# Substitutions in a minibinder against a Pseudovibrio DUF1330 domain-containing protein

Target: MTQEEENTAVYAIVQLSIHDVDRYFNDYSAHLGSISARHGVERIAVSQHPDVIEGTYQKENTLILKFASRAVFDAWYNDPEYQPYKKIRHSVTDPNASTIVVLPAFQG

Starting binder: MSKEEYKKDERMNEKGYEVAEKAKTKEDMAGLLKLIKQMHSAFIETLRRLGMKKEAKEQKKIAKKKVKELRKKLAAS

The predicted pose of the binder on its target:
């Protein structure tokens, strides 16, 4: 990984098919404030039902998160304090309809 | 948007406000309020784009009320 790639912001495009909304909020979302702040996680877009303009795309909760670098994304995703909550998120979402993909931003 | 999808999204937003209202710390309440406000705003915009103006207006009134109430609670804590 080059120095430029390590310093380039990344976007995580997250789609979640949530089958237990109560637990998602009570046991997951409600506990993420400090963890997200520590890693500088920025939520730049969200929709409960993305508008599909062309093609096939799941109409599920979709978010775009911005991280300062891939290393920052990895630090957040692998944070020991996040792991119990990550497991909760997995337990309340459908793995066949939920994804996280990461793309690099352009250097600007 | 189907009637079922509308009610599902409405219920999800209601739950978010409920959890934010009962948050144990000021930081958790503020973070949840920000998330729910963003989600509800996107829901309202989707309703507008789909020509569901009556529903969008109703949801905007609900969002304004809930955000105001939670901001007051946040300021008092």
């Amino acid at each position: 990984m080059t120095q430029e790639e390590e310093n380039t912001a990344v976007y995580a495009i997250v789609q979640l098919s949530i089958h237990d909304v109560d637990r998602y909020f009570n046991d997951y979302s409600a506990h993420l404030g400090s963890i997200s702040a520590r890693h500088g996680v920025e939520r730049i877009a969200v929709s409960q039902h993305p508008d599909v303009i062309e093609g096939t795309y799941q109409k599920e909760n979709t978010l775009i998160l911005k991280f300062a670098s891939r290393a920052v994304f990895d630090a957040w995703y692998n944070d020991p304090e996040y792991q119990p909550y990550k497991k909760i998120r997995h337990s309340v979402t459908d793995p066949n309809a939920s994804t996280i993909v990461v793309l690099p931003a352009f250097q600007g | 948007m189907s009637k079922e999808e509308y009610k599902k999204d409405e219920r999800m937003n209601e739950k978010g406000y409920e959890v934010a209202e009962k948050a144990k710390t000021k930081e958790d309440m503020a973070g949840l309020l920000k998330l729910i406000k963003q989600m509800h705003s996107a829901f309202i915009e989707t309703l507008r784009r789909l020509g569901m103006k009556k529903e969008a207006k109703e949801q905007k009134k609900i969002a304004k009320k809930k955000v105001k109430e939670l901001r007051k609670k946040l300021a008092a804590s």

All structures and effects reported here were computed, and none was measured.

## Mutant 1: Asn13 to Arg, Met39 to Phe

Binder Asn13 had hydrogen-bonded to target Gln48, and Met39 had packed against target Phe25, Val46 and Gln48. In short, binding was likely much worse. No reliable complex emerged, and the starting design remained the incumbent. Either larger side chain may have crowded the surface around target Gln48.

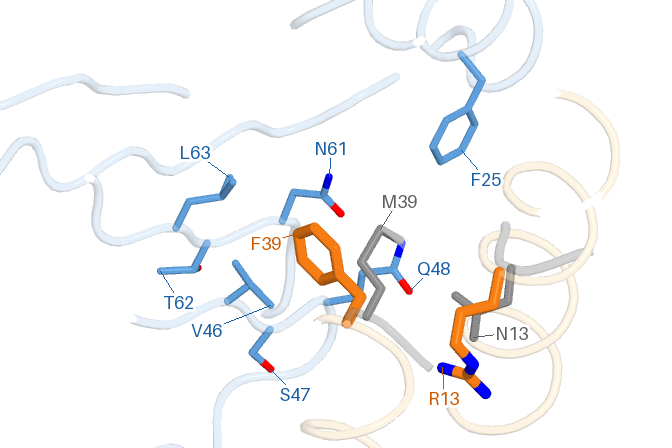
Met39 to Phe and Asn13 to Arg near target Phe25, Val46 and Gln48, with old side chains gray, new ones orange and target residues blue. The close-ups each come from a single predicted structure, whose polar contacts are dashed; the discussion ignores those that don't recur across predictions.

## Mutant 2: Val19 to Leu, Glu27 to Leu, Leu35 to Val, Ile36 to Met

Val19 had contacted target Phe25 and Asn26, Glu27 target Gly33 and Ser34, Leu35 target Arg43, and Ile36 target Phe25. Once these substitutions were introduced, the design became a far weaker predicted binder. Its placement was uncertain, so the loss could not be traced to any contact.

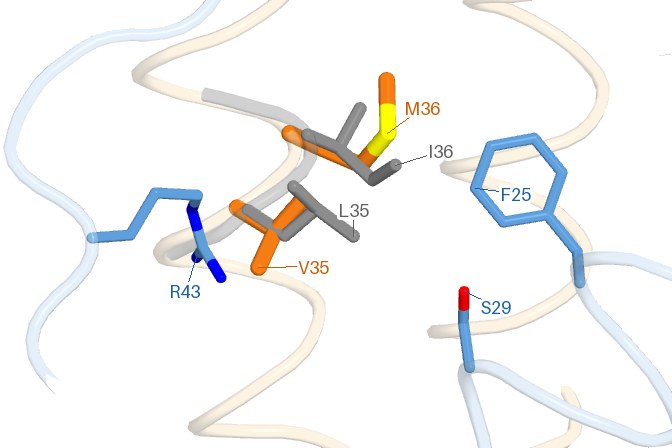
Leu35 to Val and Ile36 to Met, superposed on the earlier pose, near target Phe25, Ser29 and Arg43.

## Mutant 3: Asp9 to Tyr, Lys34 to Trp

Asp9, in the binder's first helix, had hydrogen-bonded to target His49 and, through its backbone, to target Gln48. Lys34, in the second helix, had only grazed target Arg43. In this binder, the pair sharply reduced predicted binding. The model found no dependable pose, leaving the two aromatic substitutions' effects unresolved.

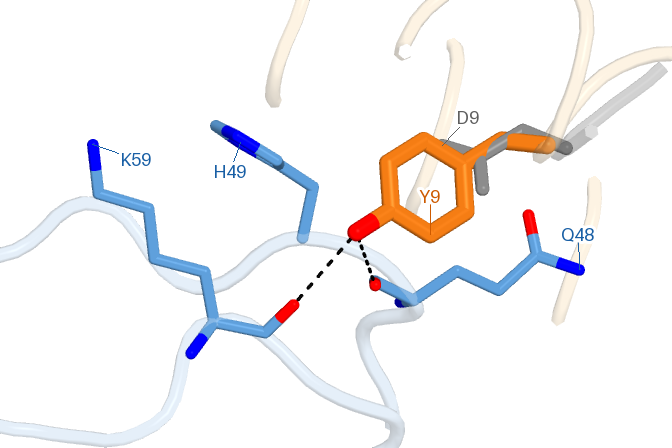
Asp9 to Tyr near target Gln48, His49 and Lys59.

## Mutant 4: Met12 to Leu, Asn13 to Lys, Leu35 to Phe, Thr46 to Asn

Met12 had packed against target Phe25, Gln48 and Asn61. Asn13 had bonded to target Gln48, Leu35 had met target Arg43, and Thr46 had lacked a consistent partner. These substitutions presumably made the binder far inferior to the incumbent.

Lys13 kept the hydrogen bond and Phe35 added contact with target Leu63, but Leu12 missed target Asn61. Binder Asp9 also lost its backbone bond, and Met39 left target Phe25. The central packing may have loosened.

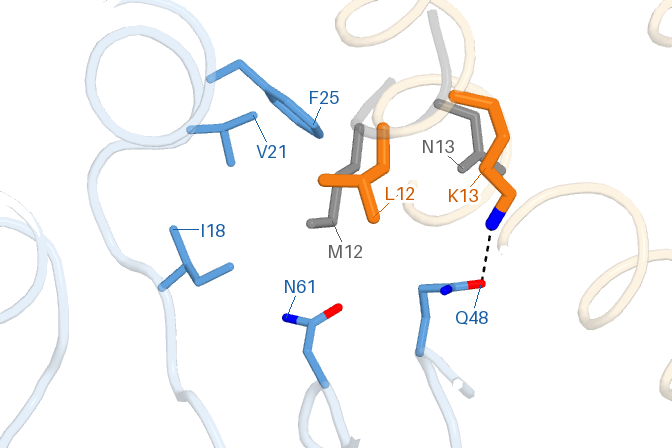
Met12 to Leu and Asn13 to Lys near target Phe25, Gln48 and Asn61.

## Mutant 5: Met1 to Arg, Gly16 to Ser, Asp28 to Asn, Arg49 to Gln

Met1 and Gly16 had brushed target His49 and Phe25, respectively. Asp28 had rested on target Ala30, and Arg49 had formed a salt bridge with target Asp51. In this mutant, the modelled interaction was strongly disfavoured. No credible pose remained. Neutral Gln cannot form a salt bridge, which was one possible cause.

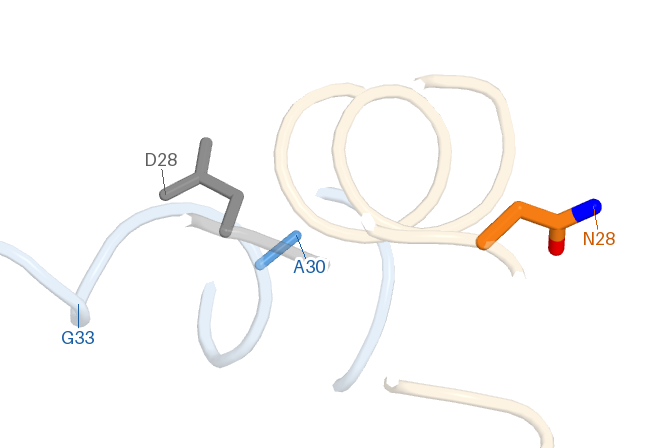
Asp28 to Asn, superposed on the earlier pose, near target Ala30 and Gly33.

## Mutant 6: Lys15 to Arg, Gly16 to Phe, Leu32 to Met, Arg49 to Trp

Lys15 had packed on target Val21, Asp22 and Phe25 and paired its charge with Asp22. Gly16 had skimmed target Phe25, Leu32 had covered target Ser29 and Ala30, and Arg49 had bridged to target Asp51. The short version was likely much worse binding.

Arg15 kept only its salt bridge, Trp49 only its packing, and Met32 both contacts. Phe16 reached target Phe25, but binder Ile36 lost that ring and Met12 lost target Asn61. Bulk at position 16 may have displaced its neighbours.

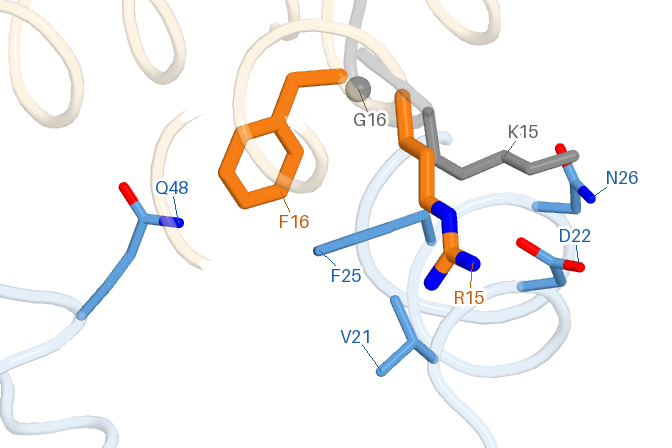
Lys15 to Arg and Gly16 to Phe near target Val21, Asp22 and Phe25.

## Mutant 7: Asp9 to Tyr, Gln38 to Glu, Met39 to Glu, Lys61 to Arg

Asp9 had bonded to target Gln48 and His49, and Gln38 to target Arg43. Met39 had lain against target Phe25, Val46 and Gln48, while binder Lys61 had made no lasting contact. With these substitutions, the binder was expected to be much weaker. The complex was not reliably modelled. Burying Glu39 against largely nonpolar groups was plausibly costly.

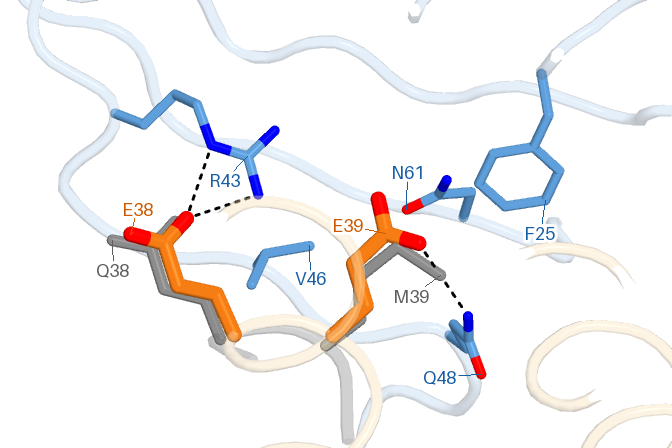
Met39 to Glu and Gln38 to Glu near target Phe25, Arg43 and Val46.

## Mutant 8: Asp9 to Asn, Val19 to Tyr

Asp9 had engaged target Gln48 and His49, and Val19 target Phe25 and Asn26. Together, the substitutions greatly reduced computed binding. Asn9 added a hydrogen bond to target Gln48 but lost His49, and Tyr19 added one to target Asp22. Binder Ile36 and Arg49 lost packing on target Phe25 and Asp51, suggesting a shift that the new bonds did not offset.

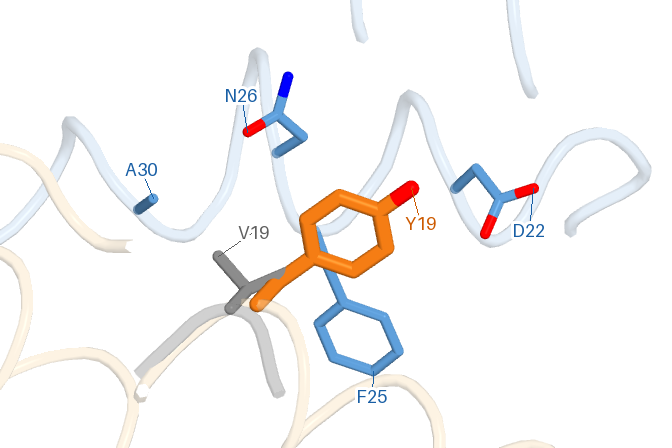
Val19 to Tyr near target Asp22, Phe25 and Asn26.

## Mutant 9: Lys34 to Glu, Ile36 to Val

Lys34 had sat at the edge of target Arg43, and Ile36 had packed on target Phe25. The pair presumably made the binder superior to the incumbent, and both substitutions were carried forward.

Val36 kept only marginal contact with target Phe25, while binder Leu32 gained that ring and left target Ser29. Glu34 still only grazed target Arg43. The smaller Val may have let the helix settle, or the charge reversal may have eased repulsion from the arginine.

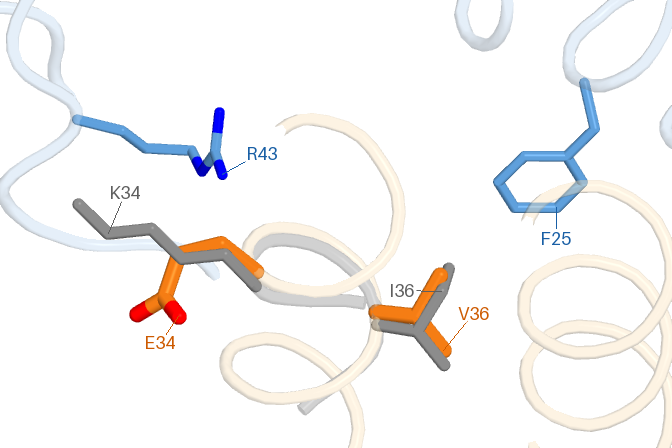
Ile36 to Val and Lys34 to Glu near target Phe25 and Arg43.

## Mutant 10: Met12 to Ala, Asn13 to Asp, Lys15 to Thr, Met39 to Leu

Met12, Asn13 and Met39 had surrounded target Gln48, and Lys15 had contacted target Val21 and Asp22. In this mutant, interaction with the target was predicted to be heavily disfavoured. No convincing pose was found. Shortening positions 12 and 15 probably removed important packing.

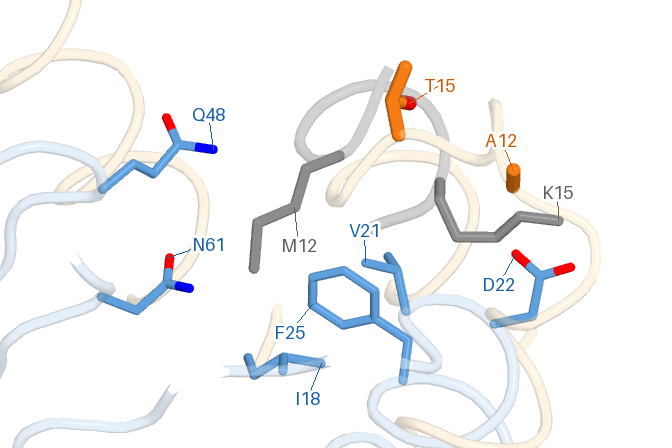
Lys15 to Thr and Met12 to Ala, superposed on the earlier pose, near target Val21, Asp22 and Phe25.

## Mutant 11: Leu32 to Phe, Glu34 to Gln

Leu32 had packed on target Phe25 and Ala30, and Glu34 had lightly touched target Arg43. In brief, binding was likely worse. Phe32 exchanged target Phe25 for Ser29, and Gln34 had no stable contact. Binder Lys8 gained a bond to the backbone of target Ile18, but Lys15 lost its salt bridge. Poorer packing or the missing negative charge could have been responsible.

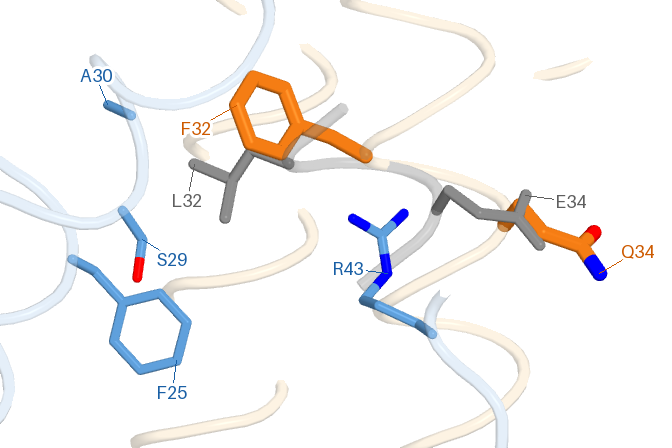
Leu32 to Phe and Glu34 to Gln near target Phe25, Ser29, Ala30 and Arg43.

## Mutant 12: Arg11 to Tyr

Arg11, in the first helix, had made no persistent contact with the target. Once Tyr was introduced, the design became a tighter predicted binder and the new incumbent. Tyr11 packed on target Val21 and hydrogen-bonded to target Asp22. A ring with a hydroxyl apparently suited this pairing of nonpolar and acidic neighbours, and the lone substitution isolated the effect.

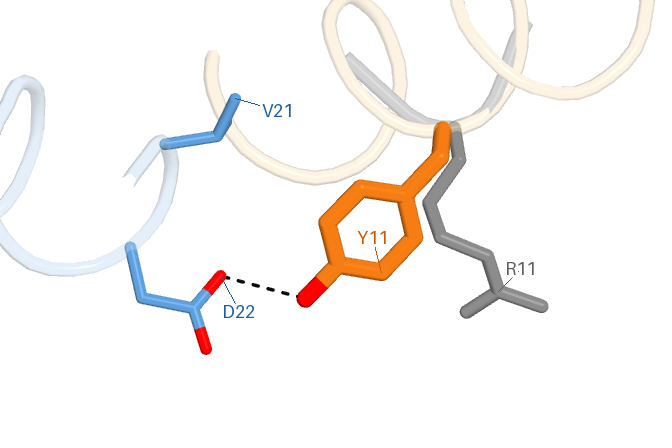
Arg11 to Tyr near target Val21 and Asp22.

## Mutant 13: Asp9 to Tyr, Met12 to His, Asn13 to Met, Lys15 to Arg

Asp9 and Asn13 had bonded to target Gln48, and Asp9 also to target His49. Met12 had spanned target Val21, Phe25, Gln48 and Asn61, and Lys15 target Val21, Asp22 and Phe25. In this binder, the substitutions markedly reduced predicted binding.

Tyr9 packed on target Gln48 and His49, while Met13 could not keep the hydrogen bond. His12 and Arg15 made new polar contacts, but both left target Phe25. Nonpolar cover on that ring appeared to matter more.

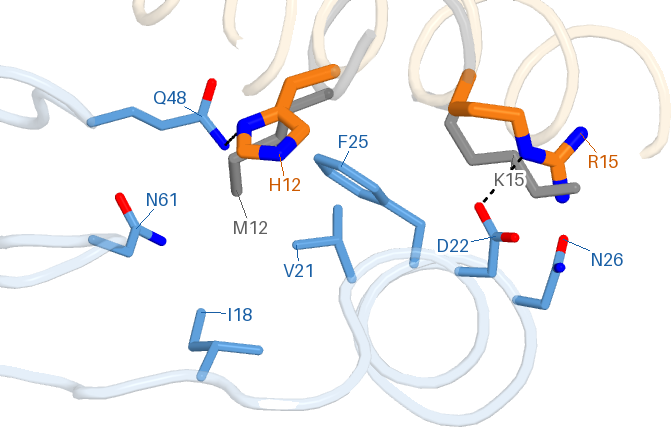
Met12 to His and Lys15 to Arg near target Val21, Asp22, Phe25 and Gln48.

## Mutant 14: Met12 to His, Lys15 to Arg, Leu35 to Ser, Met39 to Lys

Met12 and Lys15 had shared target Val21 and Phe25. Leu35 had packed on target Arg43, and Met39 on target Val46 and Gln48. The mutant was presumably far inferior to the incumbent at binding. It yielded no trustworthy complex, perhaps because three hydrophobic contact residues had become polar.

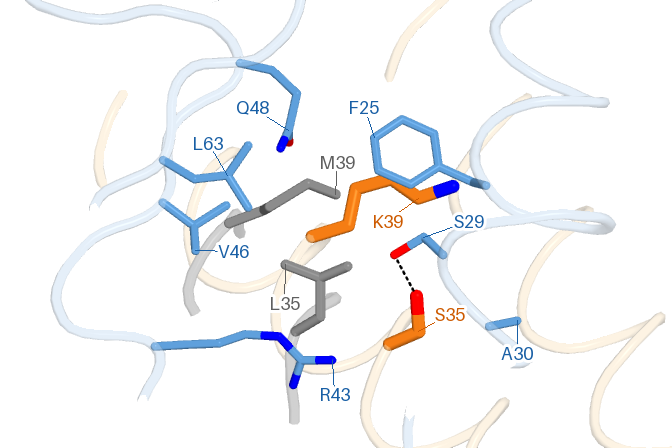
Met39 to Lys and Leu35 to Ser near target Phe25, Arg43 and Val46.

## Mutant 15: Asp9 to Val, Tyr11 to Arg, Glu34 to Lys, Glu69 to Lys

Asp9 had bonded to target Gln48 and His49, and Tyr11 had engaged target Val21 and Asp22. Glu34 had bordered target Arg43, and Glu69 had lacked a regular partner. Under these substitutions, the computed interaction was strongly disfavoured.

Val9 kept only packing on target Gln48, and Arg11 had no steady contact. The reversal at position 11 probably contributed, consistent with mutant 12.

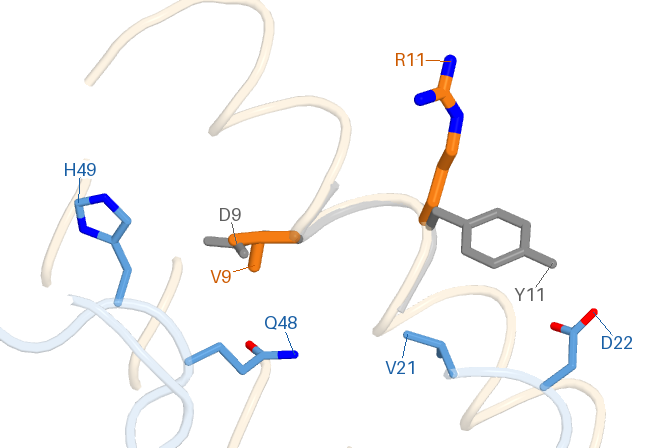
Asp9 to Val and Tyr11 to Arg near target Val21, Asp22, Gln48 and His49.

## Mutant 16: Gly16 to Arg

Gly16 had made only glancing contact with target Phe25. The short version for Arg was likely much worse binding. Arg16 packed on target Phe25 and hydrogen-bonded to target Gln48 and Asn61. However, binder Met12, Lys15 and Val19 lost target Asn61, Val21 and Asn26, respectively. The long, charged side chain seemed to disrupt an already close fit.

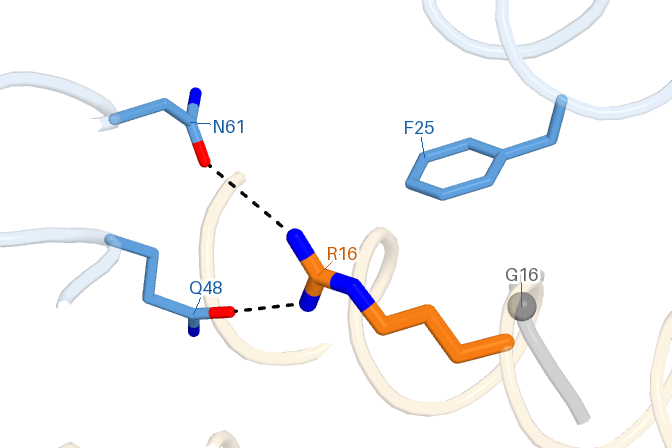
Gly16 to Arg near target Phe25, Gln48 and Asn61.

## Mutant 17: Leu35 to Trp, Met39 to Lys

Leu35 had leaned on target Arg43, and Met39 on target Val46 and Gln48, all on the target's strand or adjoining loop. Once the pair was introduced, predicted binding became far weaker. The pose was unreliable, as with every replacement of Met39. A buried charge was a plausible cause, although the bulk of Trp35 could not be excluded.

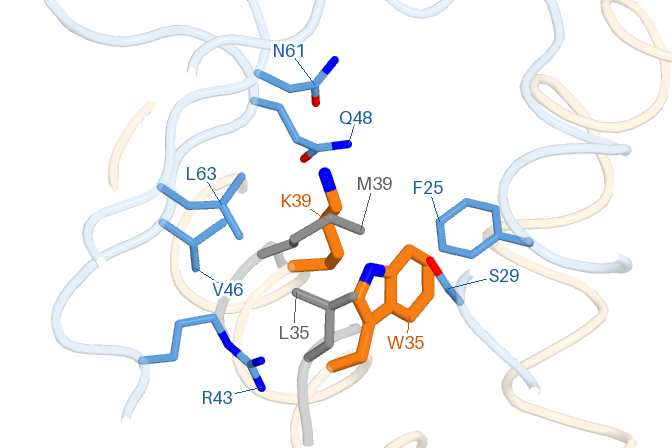
Met39 to Lys and Leu35 to Trp, superposed on the earlier pose, near target Phe25, Arg43 and Val46.

## Mutant 18: Asp9 to Tyr, Gly16 to Ala, Val19 to Ala, Leu70 to Ala

Asp9 had bonded to target Gln48 and His49. Gly16 had grazed target Phe25, Val19 had packed on target Phe25 and Asn26, and Leu70 had made no sustained contact. In this binder, the substitutions boosted predicted binding, and all were retained.

Tyr9 packed on target Gln48 and His49 and hydrogen-bonded to His49. Ala16 packed on target Phe25, Ala19 kept both contacts, and Ala70 remained unengaged. Small, helix-favouring alanines may have allowed a close fit against the ring. Tyr9 had also appeared in three much poorer mutants, so no substitution could be credited alone.

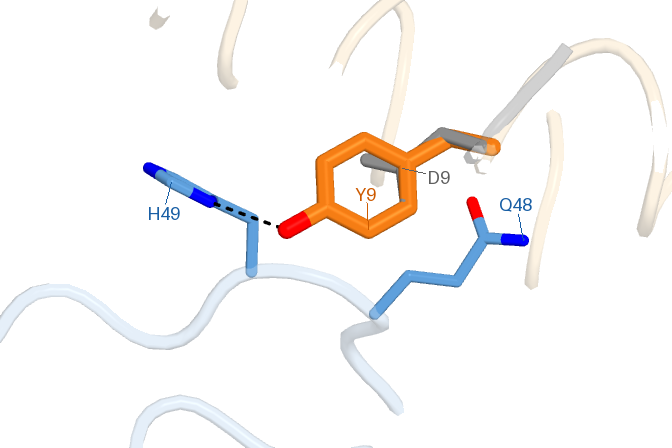
Asp9 to Tyr near target Gln48 and His49.

## Final design and the target's preferences

Mutant 18 was the best design overall, with a confidently modelled interface and far better predicted binding than the start. It also carried Lys34 to Glu, Ile36 to Val and Arg11 to Tyr.

Final binder: MSKEEYKKYEYMNEKAYEAAEKAKTKEDMAGLLELVKQMHSAFIETLRRLGMKKEAKEQKKIAKKKVKEARKKLAAS

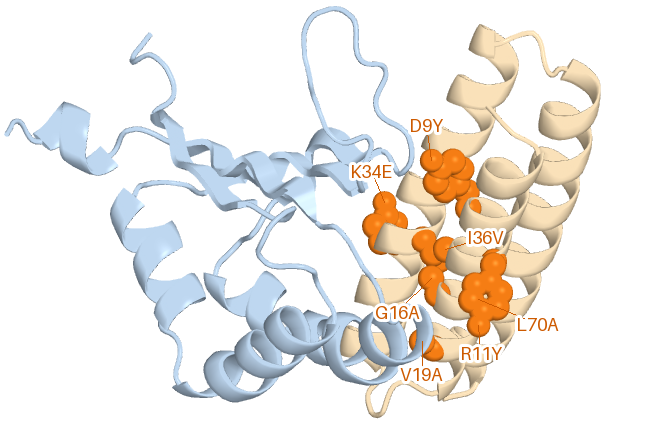
The final complex, with the target pale blue, the binder pale orange and side chains that differ from the start as orange spheres.

The predictions favoured nonpolar cover of target Phe25 by binder Met12, Leu32 and Met39, with small residues at positions 16 and 19. They also favoured Tyr11 against target Val21, the one gain traced to a single substitution. Around this core, the best design placed Tyr9 at target His49, Asn13 at target Gln48, Leu35 and Gln38 at target Arg43, and Arg49 at target Asp51.

The predictions disfavoured a large side chain at position 16, shown directly for Arg. Replacing either central methionine or removing the charge of Arg49 also accompanied large losses, though always alongside other substitutions. Extra hydrogen bonds did not compensate in the models when the surrounding packing was disturbed.